# Mutating a minibinder against a Xanthomonas oryzae Tox-REase-5 domain protein

The target was a Tox-REase-5 domain-containing protein from Xanthomonas oryzae, and the binder was a 67-residue minibinder. All structures and outcomes here were computed, and none was checked by experiment.

Target sequence: MPRARFAYGKQLPWLRDGANQVSEWNYSGVGFDGFWRSNCTAVEAKAEYQQFFDEIGRPKWPFVREKVVRGWALQKDRQKNVIINARDPAKLQWHFKYYSCWLAANQAFGADKIICHHTP

Starting design: MLTEKDVEKILSKRFSPKQVEEFLKIAKESGMLEKFLESEKFLKVIVDYVEEKGEDIEDFFKKHGLR

Modelled complex:
Amino acid sequence: MPRARFAYGKQLPWLRDGANQVSEWNYSGVGFDGFWRSNCTAVEAKAEYQQFFDEIGRPKWPFVREKVVRGWALQKDRQKNVIINARDPAKLQWHFKYYSCWLAANQAFGADKIICHHTP
Amino acid sequence: MLTEKDVEKILSKRFSPKQVEEFLKIAKESGMLEKFLESEKFLKVIVDYVEEKGEDIEDFFKKHGLR
């Protein structure tokens, strides 16, 4: 199922539970969940991962660290690379619906943790 | 919420018919099927991981404490 694609001024996908299917945004072969035109921000939304982490952001199972946490880091790096090299500067933001998921990413992303936002 | 048929369809995209049968059998026996019905993301992450690693399905469930 495609993720919500944002137009100017729209809220995050999980805050709008409409019947309409939303499209991902693709740039230089790398996918994003949306783009906020008002502040030139490419957006990644993580809203379905609460089952993978405990309340303090620790992976519940060994495969989660390798597949989910590492996967997020790799995805974030790919997205950063295309955004940083874009002719028109843009920001990258990751928005997490659940606090535990934000904690996990915040701990894993090191200096890039500034990209992560908890957006309930 | 997924149905069991939805789960079977997702599994069939990545696994052989024999693997699909084995996965569903273990998921039912372990109580994990209900979690897969509730979360397509949970199921897809697991399927991608198992396929990527080439792990035996029973060994995966055992090694990661899912059964």
């Amino acid at each position: 199922m495609p993720r919500a694609r944002f137009a100017y001024g729209k809220q995050l996908p999980w805050l709008r539970d409409g019947a309409n299917q939303v499209s991902e945004w693709n740039y230089s072969g790398v996918g994003f969940d949306g783009f906020w035109r008002s502040n030139c921000t490419a957006v990644e939304a993580k809203a379905e991962y609460q089952q993978f982490f405990d309340e303090i952001g620790r992976p519940k199972w060994p495969f989660v660290r390798e597949k989910v946490v590492r996967g997020w880091a790799l995805q974030k790096d790919r997205q950063k690379n295309v955004i940083i090299n874009a002719r028109d500067p843009a920001k990258l933001q990751w928005h997490f619906k659940y606090y535990s998921c934000w904690l996990a990413a915040n701990q894993a992303f090191g200096a890039d943790k500034i990209i992560c936002h908890h957006t309930p | 919420m997924l149905t069991e048929k939805d789960v079977e369809k997702i599994l069939s995209k990545r696994f052989s018919p024999k693997q699909v049968e084995e996965f569903l059998k273990i998921a039912k026996e372990s109580g994990m099927l209900e979690k897969f019905l509730e979360s397509e993301k949970f199921l897809k992450v697991i399927v991608d991981y198992v396929e990527e690693k080439g792990e035996d399905i029973e060994d995966f469930f055992k090694k990661h404490g899912l059964r």

The starting design lay against the target mainly through helices 4 and 5. Binder Phe42, Val45, Ile46, Tyr49 and Phe60 covered an aromatic patch formed by target Phe52, Trp61 and Phe63, with His64 and Leu66 alongside. At one edge, binder Ser39 hydrogen-bonded to target Gln51, and binder Lys41 to target Tyr49. At another, binder Glu52 and Lys53 formed salt bridges with target Lys67 and Glu66, respectively.

Each round mutated the template, meaning the best design so far. Mutations always refer to the binder.

Round 1. S39K, Y49W and L66T came out far behind in the prediction. Binder Tyr49, on helix 4, had rested against target Phe63, Glu66 and Lys67 and hydrogen-bonded to Glu66. Tryptophan is bulkier and lacks that hydroxyl. The loop mutations also replaced the serine bonded to target Gln51 and shortened the side chain on target Trp61. No reliable pose emerged, so the cause remained uncertain.

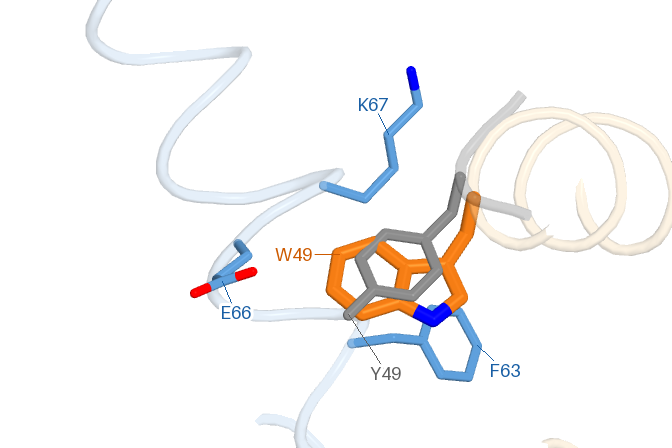
Y49W near target Phe63, Glu66 and Lys67, with the old side chain in gray, the new one in orange and target residues in blue. Here and below, any dashes link polar atoms that lie close in one sampled model; the description keeps to bonds found in a majority of the models.

Round 2. K41E with Y49F ranked far lower, and the model could not place the binder with confidence. Phenylalanine kept the ring at binder position 49 but could not hydrogen-bond to target Glu66. On the same helix, Glu41 brought a negative charge to where lysine had lain against target Glu48. Either a lost bond or repulsion could have been responsible.

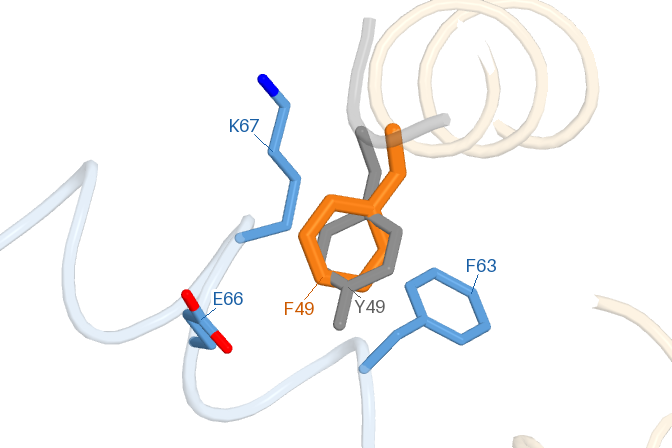
Y49F with target Phe63, Glu66 and Lys67.

Round 3. K41M, V45I and L66A were predicted to be strongly deleterious. Binder Met41 still lay against target Glu48 and Tyr49, without lysine's hydrogen bond. Ile45, in helix 4, kept valine's contacts with target Phe52, Phe63 and Lys67 and also reached Val68. Ala66 lost hold of target Trp61, although binder Lys35 and the His64 backbone picked up that residue. The added contacts evidently did not make up for what was lost or disturbed.

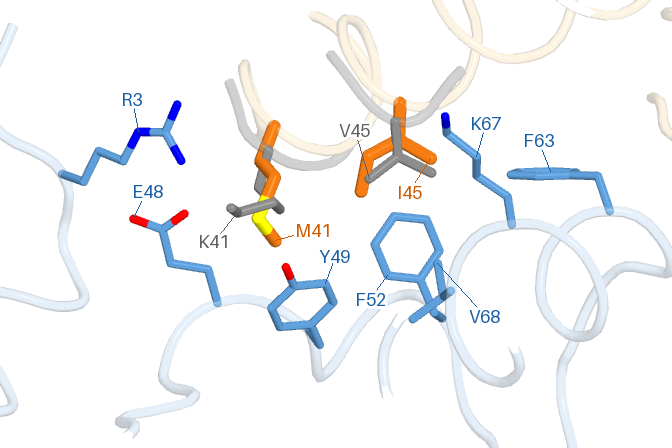
V45I and K41M among target Glu48, Tyr49, Phe52, Phe63, Lys67 and Val68.

Round 4. The combination of S39Y, V45W and F60L fell far behind the template, with no dependable pose. Binder Val45 had sat between target Phe52, Phe63 and Lys67, where a tryptophan may not have fitted. The variant also gave up the small hydrogen-bonding serine and the helix 5 ring that met target Phe63.

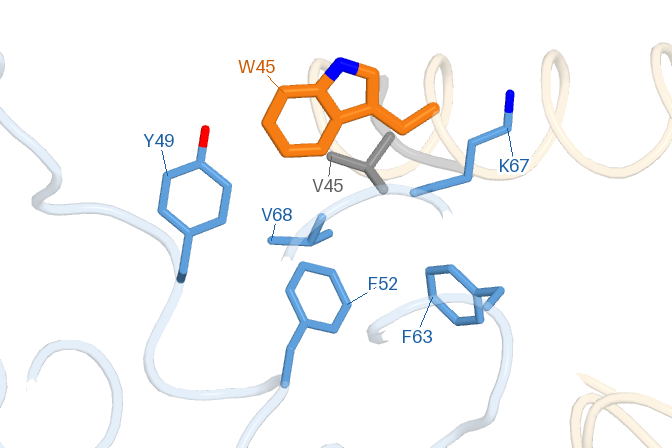
V45W with target Tyr49, Phe52, Phe63, Lys67 and Val68.

Round 5. S39N and V45L together ranked much lower. Both were modest enlargements, yet the predicted pose became unreliable. Asparagine may not have reproduced serine's bond to target Gln51, and leucine, which branches farther from the backbone than valine, may have crowded target Phe52 and Phe63.

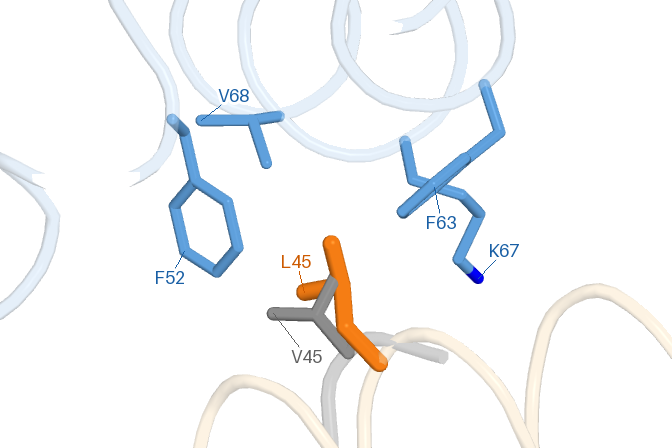
V45L with target Phe52, Phe63, Lys67 and Val68.

Round 6. The prediction put V45M, D48E and F60W far behind and gave no trustworthy pose. Binder Asp48, on helix 4, had only grazed target Lys67. The other mutations both added bulk beside target Phe63, so crowding was a plausible explanation.

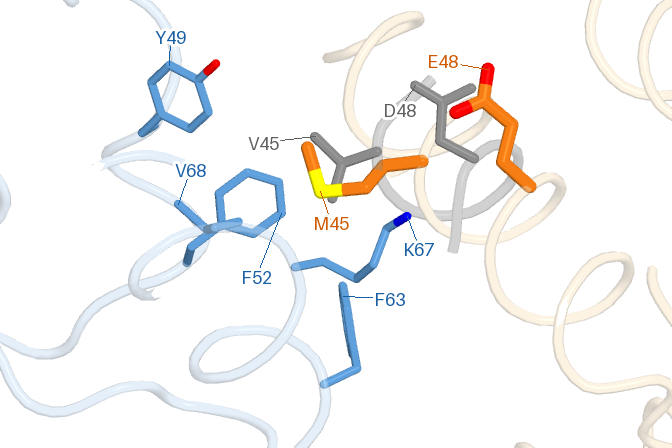
V45M and D48E near target Tyr49, Phe52, Phe63, Lys67 and Val68.

Round 7. V45A, E52I and K53E were predicted to be neutral, and the template was kept. The binder adopted a different pose, without the original salt bridges from helix 4. Its Ala45 met target Phe52, Trp61 and Phe63, its Ile52 lay on target Glu48, Tyr49 and Phe52, and its Glu53 hydrogen-bonded to target Tyr49. The tie therefore said little about these side chains in the original arrangement.

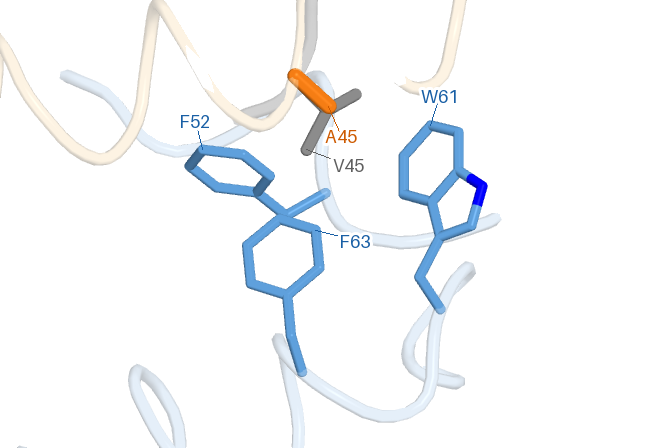
V45A with target Phe52, Trp61 and Phe63, the old binder laid onto the new pose.

Round 8. With V45A, K53Y and G65P, the design ranked far lower and had no convincing placement. Alanine offered the aromatic patch less surface, and tyrosine could not form a salt bridge with target Glu66. Proline may also have constrained the binder's final loop, where Gly65 had brushed target Trp61.

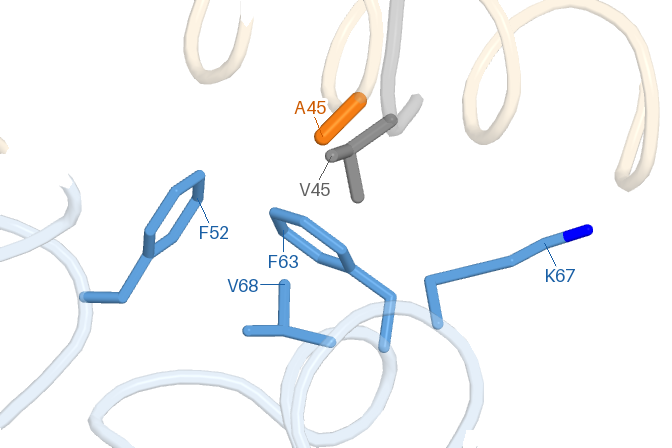
V45A with target Phe52, Phe63, Lys67 and Val68.

Round 9. D56E with H64Q came out ahead in the prediction and became the template. On helix 5, Gln64 kept histidine's contacts with target Pro62 and Phe63, including the hydrogen bond to the Phe63 backbone, and added Trp61. From helix 3, binder Met32 reached target Trp61, and Lys35 met target Gln51 while nearing the like-charged Lys60. Binder Val45 lost target Phe63 and Lys67. Loop position 56 made no lasting contact before or after, which suggested that the flexible glutamine mattered more, though it was not tested alone.

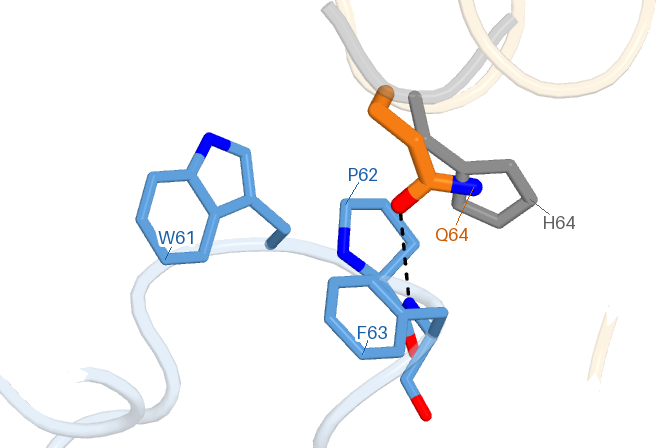
H64Q with target Trp61, Pro62 and Phe63.

Round 10. E38R, Y49K and E52A ranked far below the new template, leaving no credible pose. Binder Glu38, on helix 3, had hydrogen-bonded to target Gln51. The other mutations removed the ring on target Phe63 and the salt bridge to target Lys67, while placing a positive charge near that lysine. Any of these could have destabilized the complex.

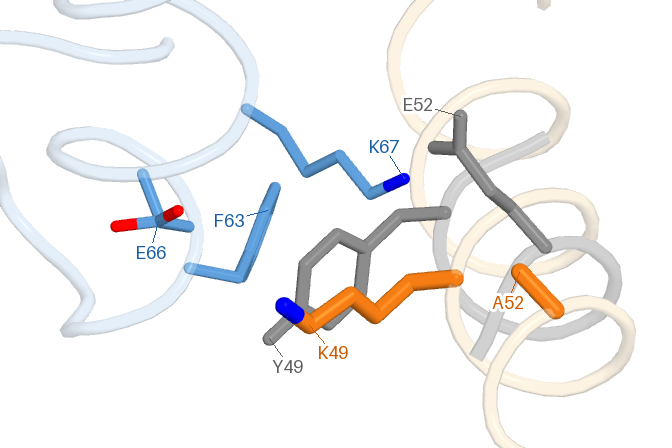
Y49K and E52A with target Phe63, Glu66 and Lys67.

Round 11. A large drop in the prediction followed F42Y, D48G and L66E, and the binder's placement was uncertain. Binder Phe42, on helix 4, had nestled among target Gln51, Phe52 and Trp61, where an added hydroxyl might have been hard to accommodate. Glycine tends to weaken helices, and glutamate was a poor substitute for the leucine on target Trp61.

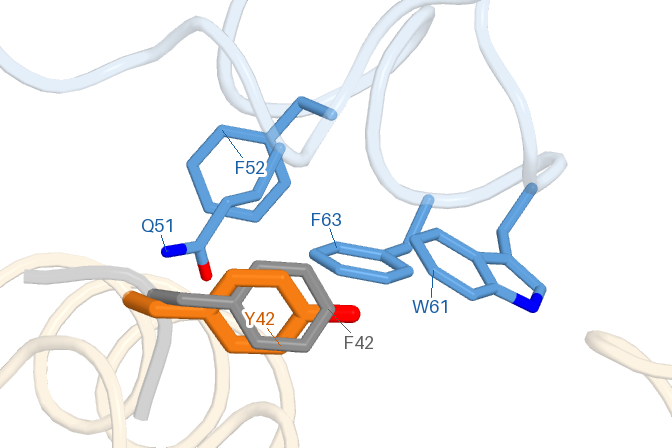
F42Y with target Gln51, Phe52, Trp61 and Phe63.

Round 12. F42L, K63L and L66F ranked level with the template and were not carried forward. Binder Leu42 kept target Phe52 and Trp61 but let go of Gln51. Phe66 stayed on target Trp61, and helix 5 position 63 still only skimmed target Pro62. Binder Lys41 and Val45 gained contacts with target Phe52 and Phe63, respectively, while Met32 and Lys35 lost those acquired in round 9. These hydrophobic swaps appeared to be tolerated.

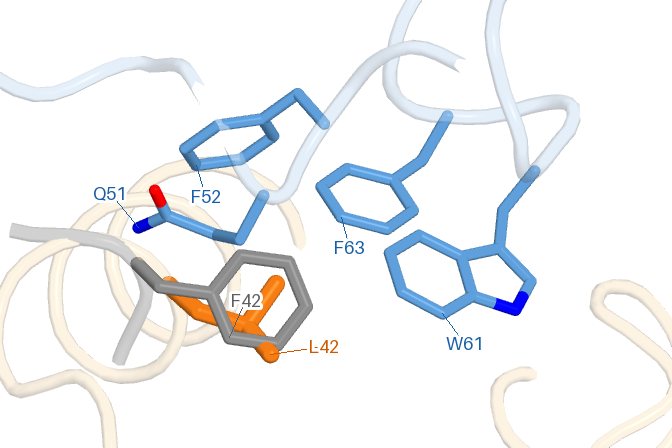
F42L with target Gln51, Phe52, Trp61 and Phe63.

Round 13. K41L, F42L and K63R were predicted to be beneficial, and this design became the template. Binder Leu41 gave up the hydrogen bond to target Tyr49 but lay across Glu48, Tyr49 and Phe52, beside Leu42 on target Phe52 and Trp61. Arg63 formed a salt bridge with target Glu66 that lysine had not made. Binder Val45 regained target Phe63 and Lys67, Ser39 replaced Glu38 in bonding to target Gln51, and Lys35 left target Gln51 and Lys60. Because F42L had also appeared in a neutral round, the new packing at 41 and the salt bridge were the likelier contributors.

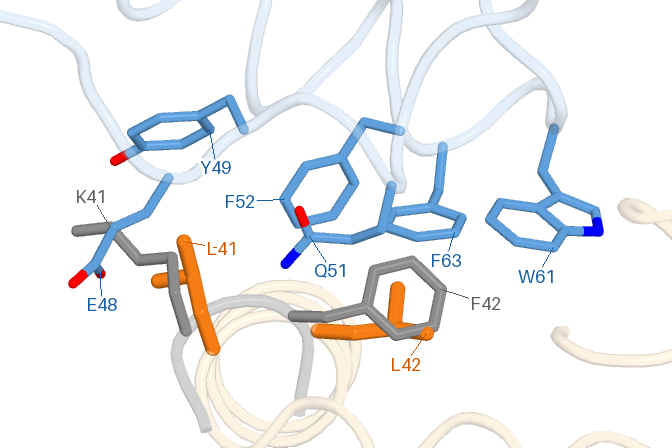
F42L and K41L among target Glu48, Tyr49, Gln51, Phe52, Trp61 and Phe63.

Round 14. L41R and F60Y came out far behind. Binder Arg41 kept leucine's neighbors and added a salt bridge to target Glu48, while Tyr60 stayed on target Phe63. Binder Glu38 took over from Ser39 at target Gln51, and Gln64 slipped off target Trp61. These changes did not clearly explain so large a fall, though polar groups may have been costly beside the aromatic patch.

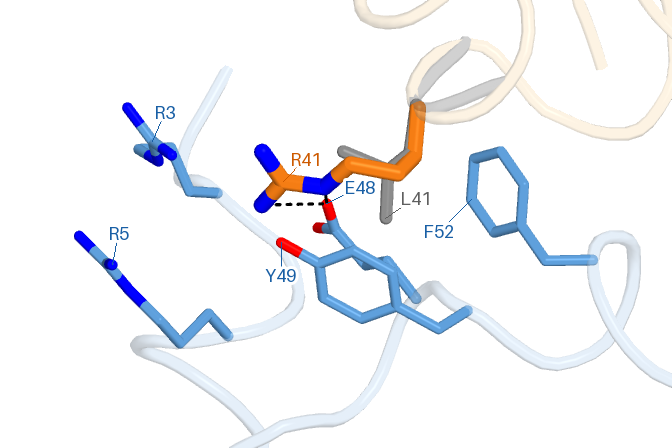
L41R near target Arg3, Arg5, Glu48, Tyr49 and Phe52, the old binder laid onto the new pose.

Round 15. The pair K35A and L41N was predicted to be highly deleterious. Binder Asn41 hydrogen-bonded to target Glu48 but no longer covered Tyr49 and Phe52. Ala35 touched target Gln51, whereas lysine had lain on Trp61. Binder Leu42 also lost target Trp61, and Ser39 lost Gln51. The new hydrogen bond seemed a poor trade for that packing.

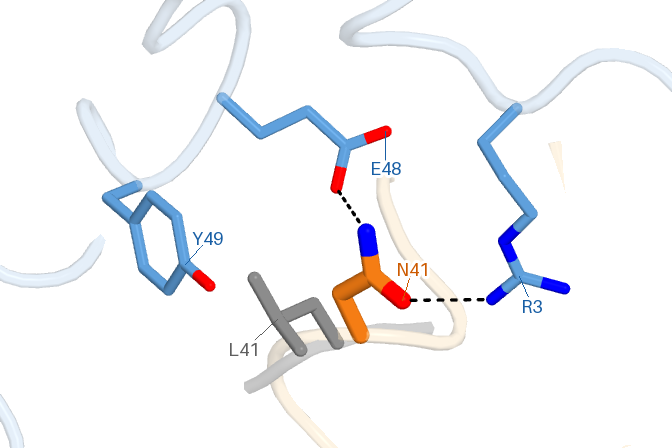
L41N near target Arg3, Glu48 and Tyr49, the old binder laid onto the new pose.

Round 16. K35R, V45A and F60E ranked far lower. Binder Glu60 made no stable contact where phenylalanine had met target Phe63, and Ala45 fell short of target Lys67. Arg35 stayed on target Trp61 but approached the positive Lys60. Although binder Leu42 reached target Phe63, Ser39 lost target Gln51 and binder Tyr49 lost its bond to target Glu66. Thinner hydrophobic cover around target Phe63 was a likely cause.

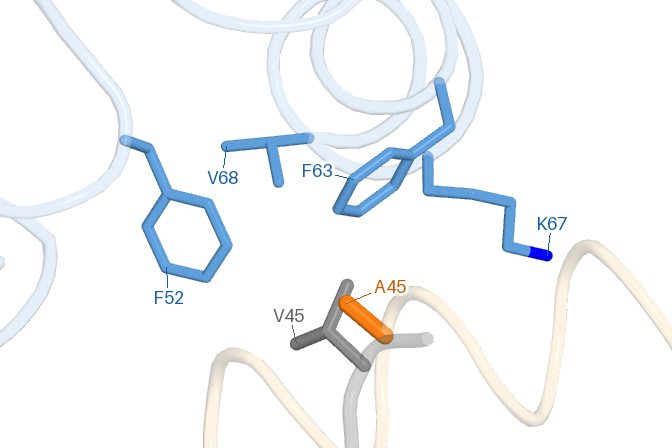
V45A with target Phe52, Phe63, Lys67 and Val68.

Round 17. K35R with K53Q left the prediction about unchanged, so the template stayed. Binder Arg35 again lay on target Trp61 near Lys60, and Val45 lost target Lys67. Binder Lys53 had by then been only loosely associated with target Glu66, so Gln53 gave up little by detaching. This result pointed to V45A or F60E, more than K35R, as the problem in round 16.

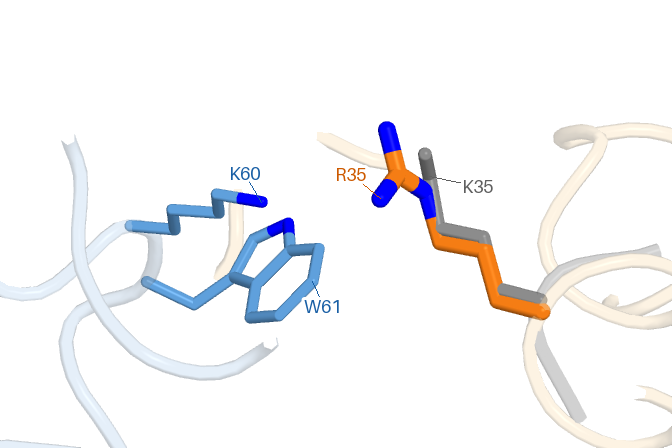
K35R with target Lys60 and Trp61.

Round 18. E52L and Q64A finished far behind in the prediction. Binder Leu52 lost the salt bridge to target Lys67 and found no steady replacement. Ala64 only brushed target Trp61 and Pro62, without glutamine's packing or its bond to the Phe63 backbone. Binder Met32 and Ser39 also lost packing on target Trp61 and Gln51, respectively. Both mutations removed polar links, and either could have driven the decline.

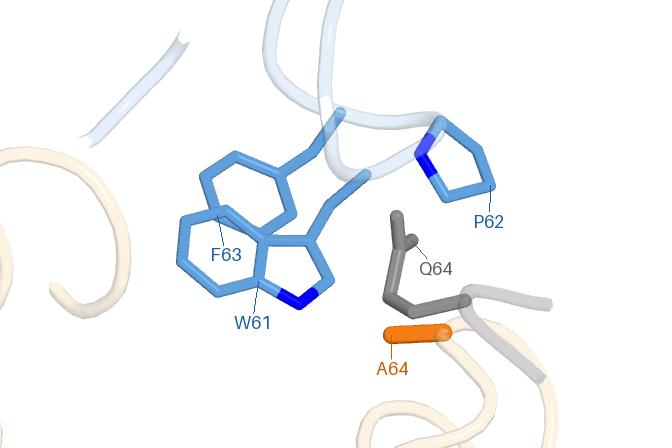
Q64A with target Trp61, Pro62 and Phe63.

The best design was the template from round 13, carrying K41L, F42L, D56E, K63R and H64Q. It ranked far higher than the starting design, and its interface was predicted with confidence.

Final design: MLTEKDVEKILSKRFSPKQVEEFLKIAKESGMLEKFLESELLLKVIVDYVEEKGEEIEDFFKRQGLR

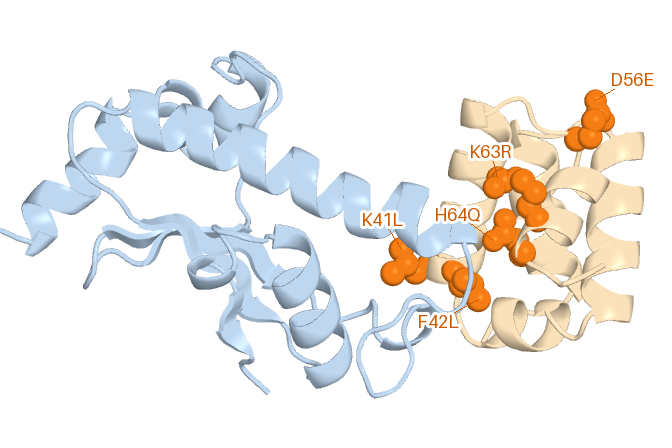
The whole final complex, with the target in pale blue, the binder in pale orange and side chains that differ from the start as orange spheres.

For this target, the predictions favored close hydrophobic cover of Phe52, Trp61 and Phe63. On the binder, that meant leucine at 41, leucine or phenylalanine at 42 and 66, valine at 45 and phenylalanine at 60, supported by Ile46, Met32 and a long side chain at 35. Around this core, they favored binder Ser39 bonded to target Gln51, Tyr49 and Arg63 paired with target Glu66, Glu52 paired with target Lys67, and Gln64 bonded to the backbone of target Phe63.

The predictions argued against enlarging binder Val45, replacing Ser39, Tyr49 or Phe60, putting small or polar residues at 66, shortening Gln64, or exchanging Leu41 for a polar residue, even one that bonded to target Glu48. Since every round combined mutations, these preferences remain inferences about the individual positions.